Mutations in a minibinder against a CBM20 domain-containing protein

The surface that the starting binder covers on its target, a CBM20 domain-containing protein from Verrucomicrobiota, consists of a short strand and neighbouring loops, with exposed backbone, acidic side chains and aromatic rings. All structures and changes in binding described here come from computation, not experiment.

Target sequence: MKKTTTKITKAASSSSRPAAARPARKAPAKKPAARTTSTKINATIDVGFGNTLYIRGEGPGLSWDRGLAMDCTADDQWTITISDAATPIVFKFLLNDTTWCAGNDYTVEPGGSTTVTPIF

Starting binder sequence: NSREASLIRQALKGHRYVMKLLKKGISKEEVEKILKAFEKLFEEFLKYMEPDSIITIKFVDENGNEVEIENATSEETYEFFEKFREFLKKLLQ

Modelled complex:
């Protein structure tokens, strides 16, 4: 039985990129740093080699005009993490940022996680 | 970064697909489609590539043997797939 294992690990070596001339701004201003809300959107679908799943919508970094490519984590698994959502994220999927999935828009609460099987 | 990893995972999926087709006999029409898909994939990869990123690549060769390339840079990984694309182009000749 043939065994196929795909494992890609990134070992980030130290970046030699010089810091910008701006002073370090890691310190919070007057209040604790705002909480970082991580919202995960997953899709279970094998779209075939040569196709990429995209997401468009309403949320931090999202737009209805241009999609973001989702990250492939398995032959049929796609994910994207949205940071700092304060309101529900509304979204829909596209193949290659050109073909919309069927049905209504999806939503996910800030800090939540959802897994969807889109239909094309 | 996670986008580099995603694009390499997709490329490895493509490589497995092609290796299976080569054993069964692949049409020139299929090779053309596959080459176009790889070209698009690596155009995107180059946008996110960090040349010094270290990647461990595991795949299965045409004989069913597991092959592992440890500590490949993203640039070396791109060069591996570039050689594979050249091989595929020869199948169209």
């Amino acid at each position: 039985m043939k065994k196929t294992t795909t494992k890609i690990t990134k070992a980030a070596s130290s970046s030699s990129r010089p810091a910008a001339a701006r002073p370090a701004r890691k310190a919070p201003a007057k209040k604790p740093a705002a909480r970082t809300t991580s919202t995960k959107i997953n899709a279970t679908i094998d779209v075939g080699f040569g196709n990429t799943l995209y997401i468009r919508g309403e949320g931090p970094g999202l737009s209805w005009d241009r999609g973001l490519a989702m990250d492939c984590t398995a032959d049929d698994q796609w994910t994207i993490t949205i940071s700092d959502a304060a309101t529900p994220i509304v979204f829909k999927f596209l193949l290659n940022d050109t073909t919309w999935c069927a049905g209504n828009d999806y939503t996910v609460e800030p800090g939540g996680s959802t897994t969807v099987t889109p239909i094309f | 970064n996670s986008r580099e990893a995603s694009l390499i995972r997709q490329a490895l999926k493509g490589h497995r697909y092609v290796m299976k087709l080569l054993k069964k006999g692949i049409s020139k029409e299929e090779v053309e489609k596959i080459l176009k898909a790889f070209e698009k994939l690596f155009e995107e990869f180059l946008k996110y590539m960090e040349p010094d990123s270290i990647i461990t690549i595991k795949f299965v060769d045409e004989n069913g043997n597991e092959v592992e390339i440890e500590n490949a840079t993203s640039e070396e990984t791109y060069e591996f797939f570039e050689k594979f694309r050249e091989f595929l182009k020869k199948l169209l000749q």

The 93-residue binder lays its first helix against target Asp71 to Asp75, also reaching Asp46 and Trp78, while its second helix meets target Phe49. Each variant is compared with the parent, the best design up to that point. All mutations are in the binder.

1. S6Y, Q10L and A37N alter three contact residues. Ser6 packs against target Asp71 and Cys72 and hydrogen-bonds to the Cys72 backbone, Gln10 rests on Cys72 and Trp78, and Ala37 touches Phe49. Predicted affinity decreases sharply, and no reliable pose emerges. Tyrosine may be too bulky for the place serine fills, although any of the three could contribute.

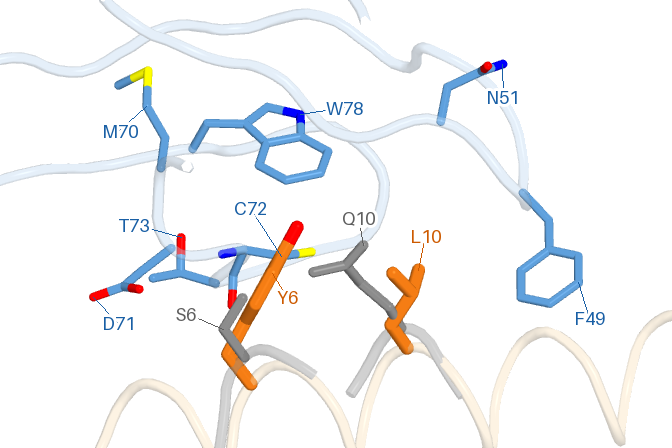
S6Y and Q10L on the parent's pose near target Asp71, Cys72 and Trp78, with old side chains gray, new ones orange and target residues blue. The close-ups each come from a single predicted structure, whose polar contacts are dashed; the description keeps to bonds found in a majority of the models.

2. S6A and K13Q accompany S53A, in a loop without steady target contact. Ser6 bonds to the target's Cys72 backbone, while Lys13 forms a salt bridge with Asp46 and a hydrogen bond to the Asp75 backbone. The set is predicted to destabilize the complex greatly, leaving its arrangement uncertain. Losing both a hydroxyl and a positive charge plausibly removes two polar anchors.

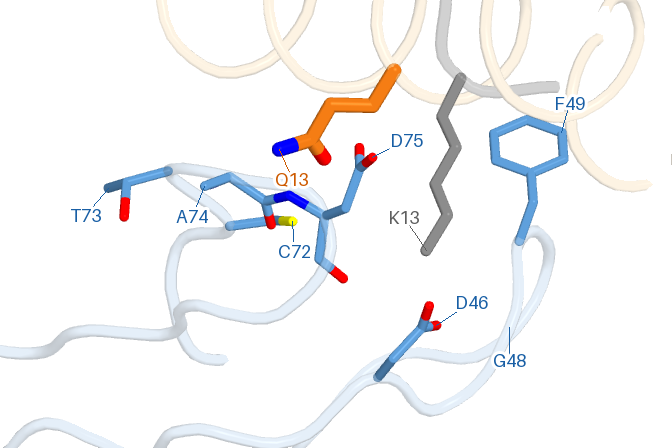
K13Q beside target Asp46, Gly48 and Asp75.

3. N1W puts a large aromatic residue at the binder's amino terminus, where Asn1 has no lasting contact with the target. Predicted affinity falls steeply, and the binder cannot be placed with confidence. The contacts do not explain this result.

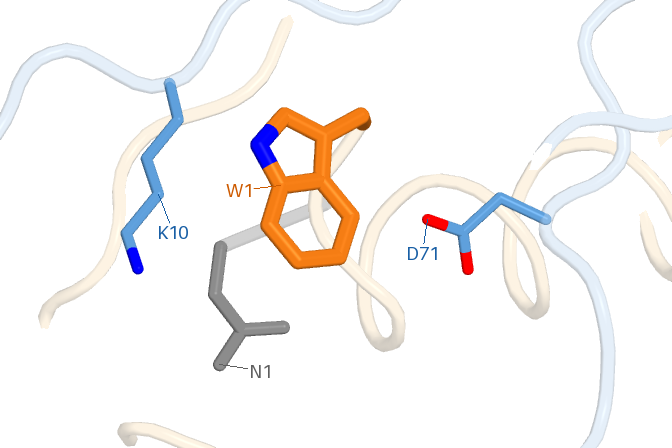
N1W on the parent's pose, with target Lys10 and Asp71.

4. K58G removes a side chain from the first strand that makes no steady target contact. Predicted affinity decreases. Gly58 also stays clear of the target, but the pose shifts. Glycine generally suits strands poorly, so the cost may arise within the binder's fold.

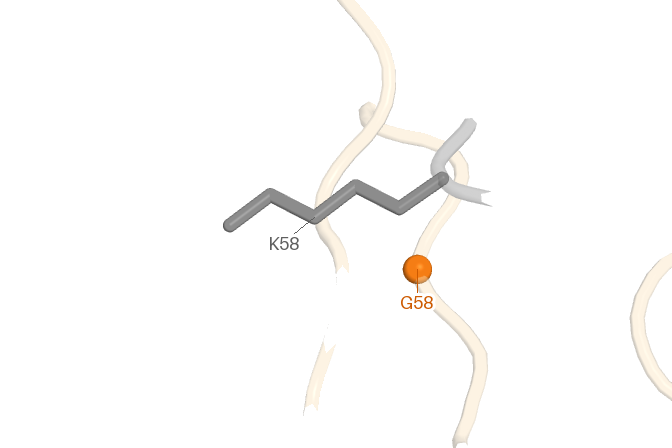
K58G, with the parent laid onto the new pose.

5. A37D replaces the second-helix alanine that packs against target Phe49. This mutation is predicted to stabilize the complex. The pose adjusts, and Asp37 touches both Phe49 and Gly50. No salt bridge appears, so the longer side chain may simply cover more of this loop. The variant becomes the parent.

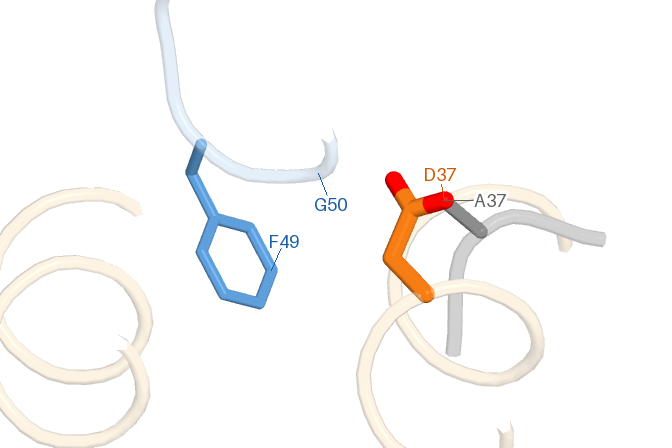
A37D next to target Phe49 and Gly50.

6. R3I, S6N and K20Q all lie in the first helix. Arg3 forms a salt bridge with target Asp71 and hydrogen-bonds to the backbone of Ala69 and Met70; Ser6 bonds to Cys72, and Lys20 has no regular partner. A large decrease in predicted affinity follows, with no dependable pose. Isoleucine cannot reproduce arginine's polar bonds, and asparagine may crowd the target strand.

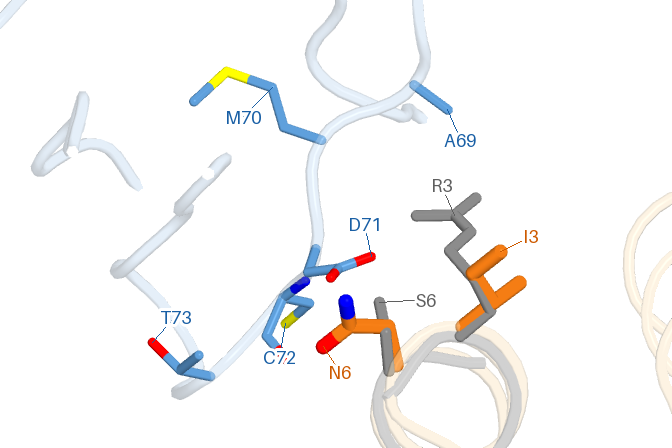
R3I and S6N on the parent's pose, along target Ala69 to Thr73.

7. R3N shortens the arginine that pairs with target Asp71, while N65W and E76W add tryptophans at second-strand and third-helix positions lacking steady contacts. The combination is predicted to be strongly destabilizing, and the binder finds no clear placement. Asparagine lacks arginine's reach and charge, a likely cause, though the tryptophans may also interfere.

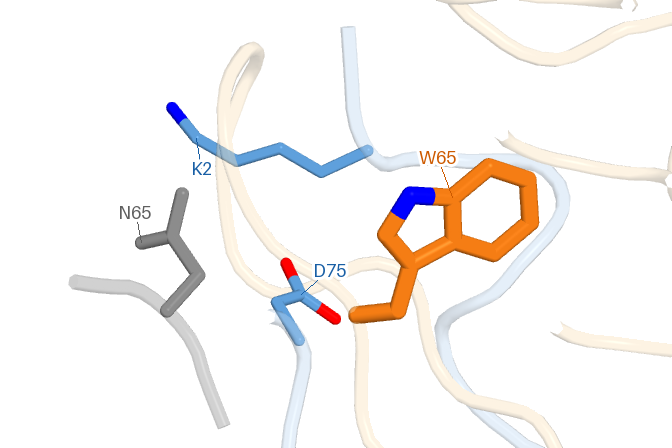
N65W on the parent's pose, with target Lys2 and Asp75.

8. S6D, E68L and E76Y change the serine lying against target Asp71 and Cys72, together with two glutamates that do not engage the target. Predicted affinity drops markedly, and the pose is unresolved. A carboxylate beside Asp71 could be repelled. Tyrosine, alanine, asparagine and aspartate at position 6 all occur in variants with large predicted losses, suggesting a need for a small hydrogen-bond donor, but none is tested alone.

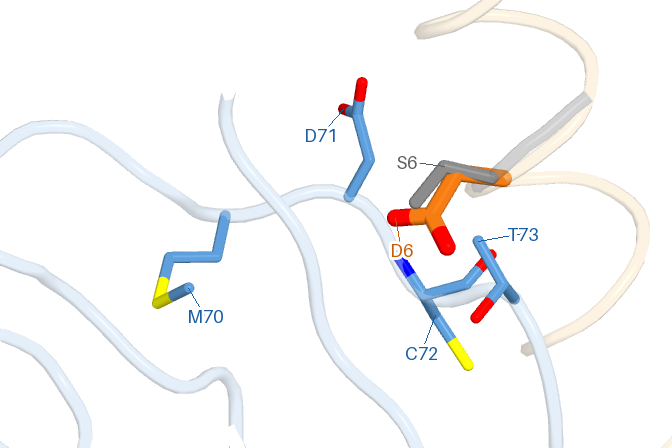
S6D on the parent's pose, beside target Asp71 and Cys72.

9. M19L and K20E in the first helix join E76R in the third; none of the old residues contacts the target consistently. Predicted affinity decreases. The replacements make no steady contacts either, although binder Leu41 packs on target Phe49 in the shifted pose. The contacts leave the loss unexplained.

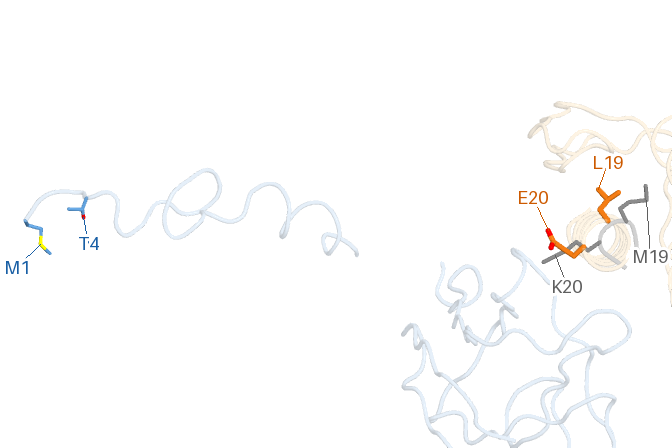
M19L and K20E, with target Met1 and Thr4.

10. K40R exchanges one positive side chain for another in the second helix, where Lys40 has no stable target partner. Predicted affinity is essentially unchanged, and the parent is retained. Arg40 hydrogen-bonds to the backbone of target Gly50, but such a bond may gain little over hydrogen bonding to water.

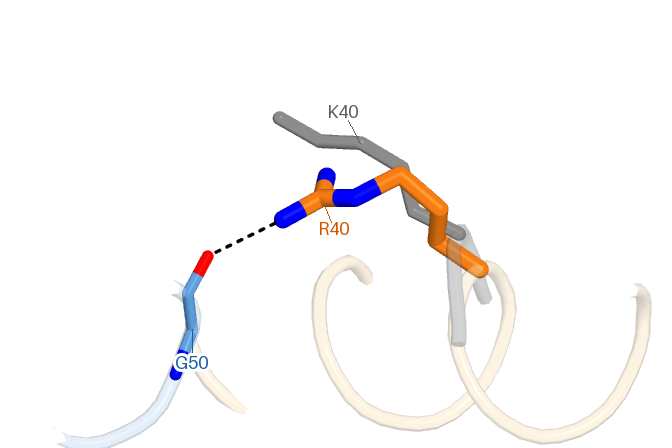
K40R near target Gly50.

11. G14Y, K23Y and I34A redistribute bulk in the first two helices. Gly14 and Ile34 only graze target Phe49, and Lys23 makes no steady contact. These mutations are predicted to destabilize the complex severely, and no trustworthy pose results. Tyr14 might take up room that Phe49 needs, while Ala34 could loosen the packing around it.

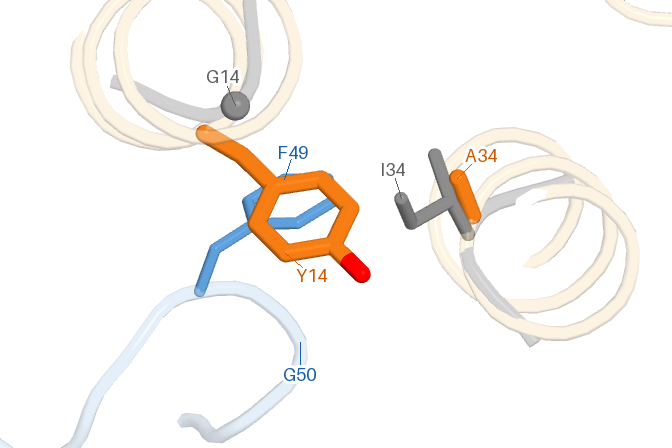
G14Y and I34A on the parent's pose, around target Phe49 and Gly50.

12. H15I, D37N and E68H include one contact position: Asp37 lies against target Phe49 and Gly50, whereas His15 and Glu68 have no persistent partners. Predicted affinity decreases. The pose moves, yet Asn37 keeps both contacts and the other two gain none. Aspartate's charge might matter, but its effect cannot be separated from the accompanying mutations.

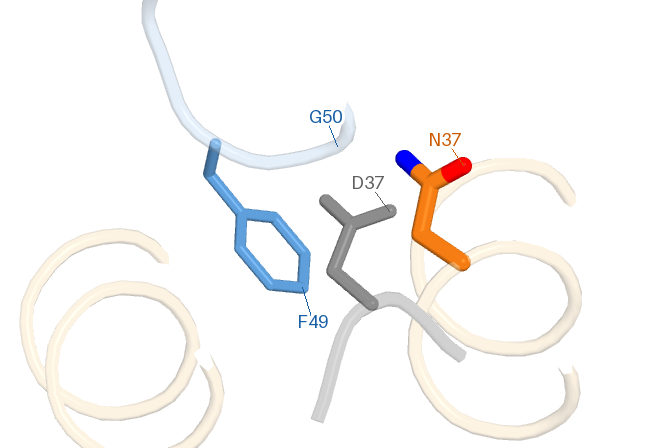
D37N beside target Phe49 and Gly50.

13. R16Q replaces the arginine that forms a salt bridge with target Asp75, while E76S and F80Y change third-helix residues without steady target contacts. The predicted loss of affinity is large, and the binder's position becomes uncertain. Neutral glutamine cannot maintain the ion pair, a plausible reason, though changes in the third helix may add to it.

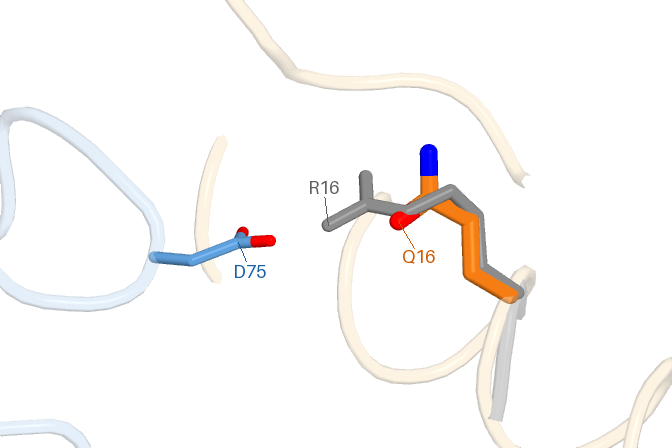
R16Q and target Asp75.

14. E68G strips the side chain from a second-strand glutamate that has no steady hold on the target. It is predicted to destabilize the complex substantially. The pose shifts without Gly68 making contact. As at position 58, glycine may make a supporting strand too flexible.

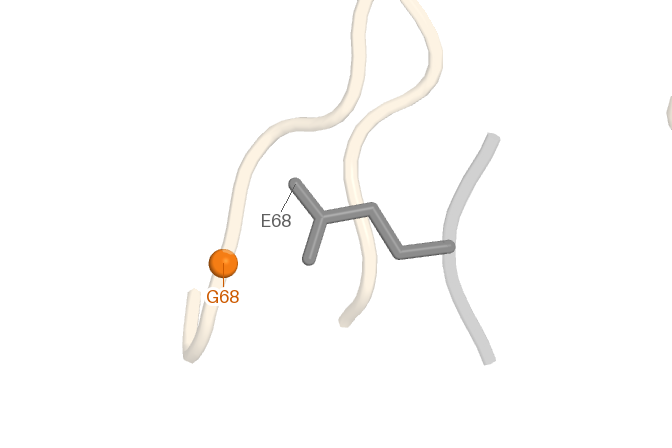
E68G, with the parent laid onto the new pose.

15. R9N shortens a first-helix residue that packs along target Cys72 and Thr73. Predicted affinity decreases. In the shifted pose, Asn9 packs on Cys72 and hydrogen-bonds to its backbone but loses Thr73, while binder Leu41 meets Phe49. Arginine's longer reach along the strand appears more valuable than these gains.

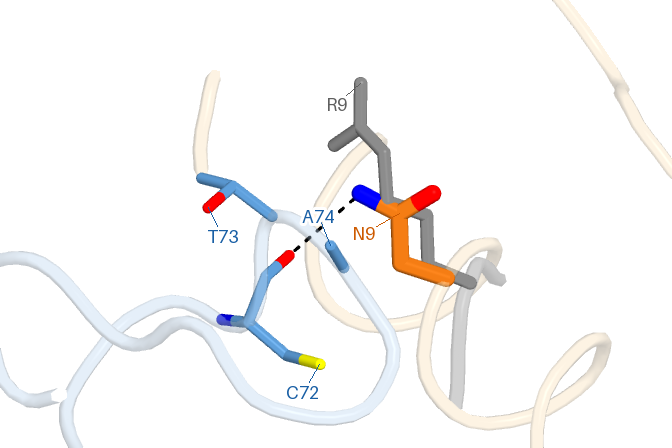
R9N alongside target Cys72, Thr73 and Ala74.

16. K40R and E43K in the second helix are combined with R85E in the third, all at positions without steady target contacts. Predicted affinity increases greatly. Arg40 just brushes target Gly50, and Lys43 and Glu85 form no lasting contacts. The pose shifts, however, so that binder His15 packs on target Ala11 and bonds to its backbone, while binder Phe80 meets Ala12. Engagement of this target helix may explain the gain. K40R alone made little difference, which suggests a role for the charge reversals, but neither is isolated. This variant becomes the parent.

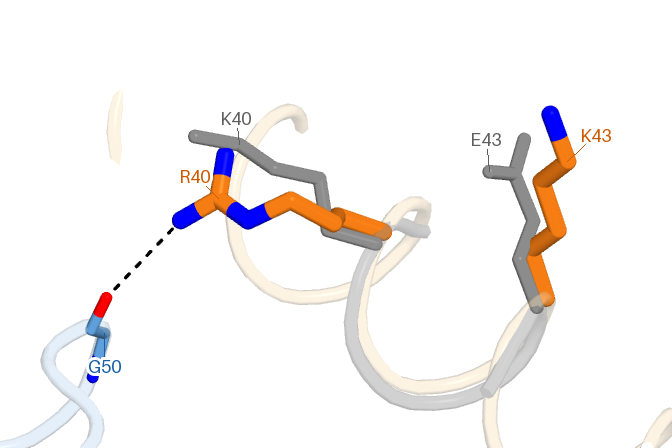
K40R and E43K near target Gly50, with the parent laid onto the new pose.

17. I34M, E50R and F80W affect three regions. Ile34 lightly touches target Phe49, loop residue Glu50 has no steady contact, and Phe80 packs on target Ile8, Ala11 and Ala12. Predicted affinity decreases sharply. The binder adopts a different pose, in which Met34 packs on Phe49 but neither Arg50 nor Trp80 holds the target. Tryptophan may be too large for the helical patch, although the other mutations could also drive the move.

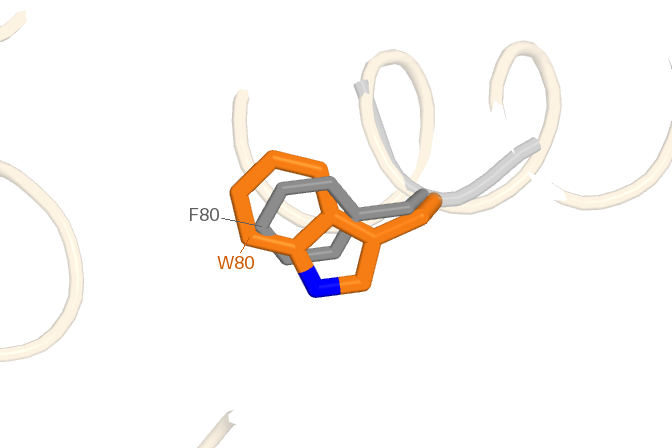
F80W, with the parent laid onto the new pose.

The best design overall is variant 16, carrying A37D, K40R, E43K and R85E. Its interface is modelled with confidence, and its predicted affinity is far above that of the starting binder.

Final binder sequence: NSREASLIRQALKGHRYVMKLLKKGISKEEVEKILKDFERLFKEFLKYMEPDSIITIKFVDENGNEVEIENATSEETYEFFEKFEEFLKKLLQ

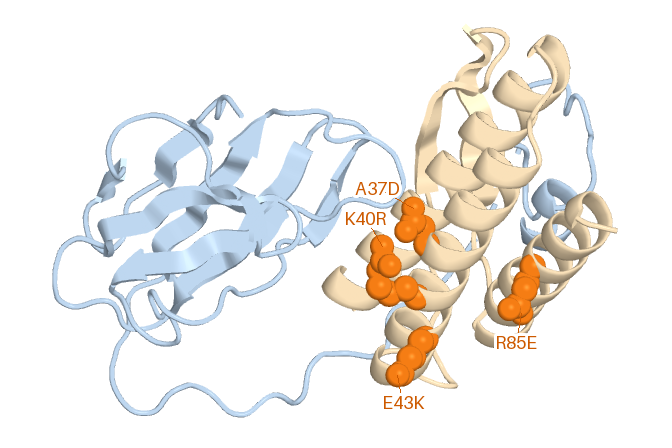
The final complex, with the target pale blue, the binder pale orange and side chains differing from the start as orange spheres.

For this target, the predictions favor a polar, positively charged first helix. Binder Arg3, Lys13 and Arg16 pair with target Asp71, Asp46 and Asp75, respectively. Ser2 bonds to Asp71, the small Ser6 bonds to the Cys72 backbone, the long Arg9 spans Cys72 to Ala74, and Gln10 covers Trp78. Target Phe49 is met by the aromatic Tyr17 and Phe38 and by Asp37, which is preferred over alanine. The target helix from Ile8 to Ala12 receives largely nonpolar packing from binder Ile69, Thr77 and Phe80, alongside His15 and Glu79.

The predictions argue against shortening Arg9, placing tryptophan at position 1 or introducing glycine into the strands. Less firmly, because the mutations come in groups, they disfavor replacing Ser6, neutralizing the residues that pair with the target's aspartates, and enlarging Gly14 or Phe80.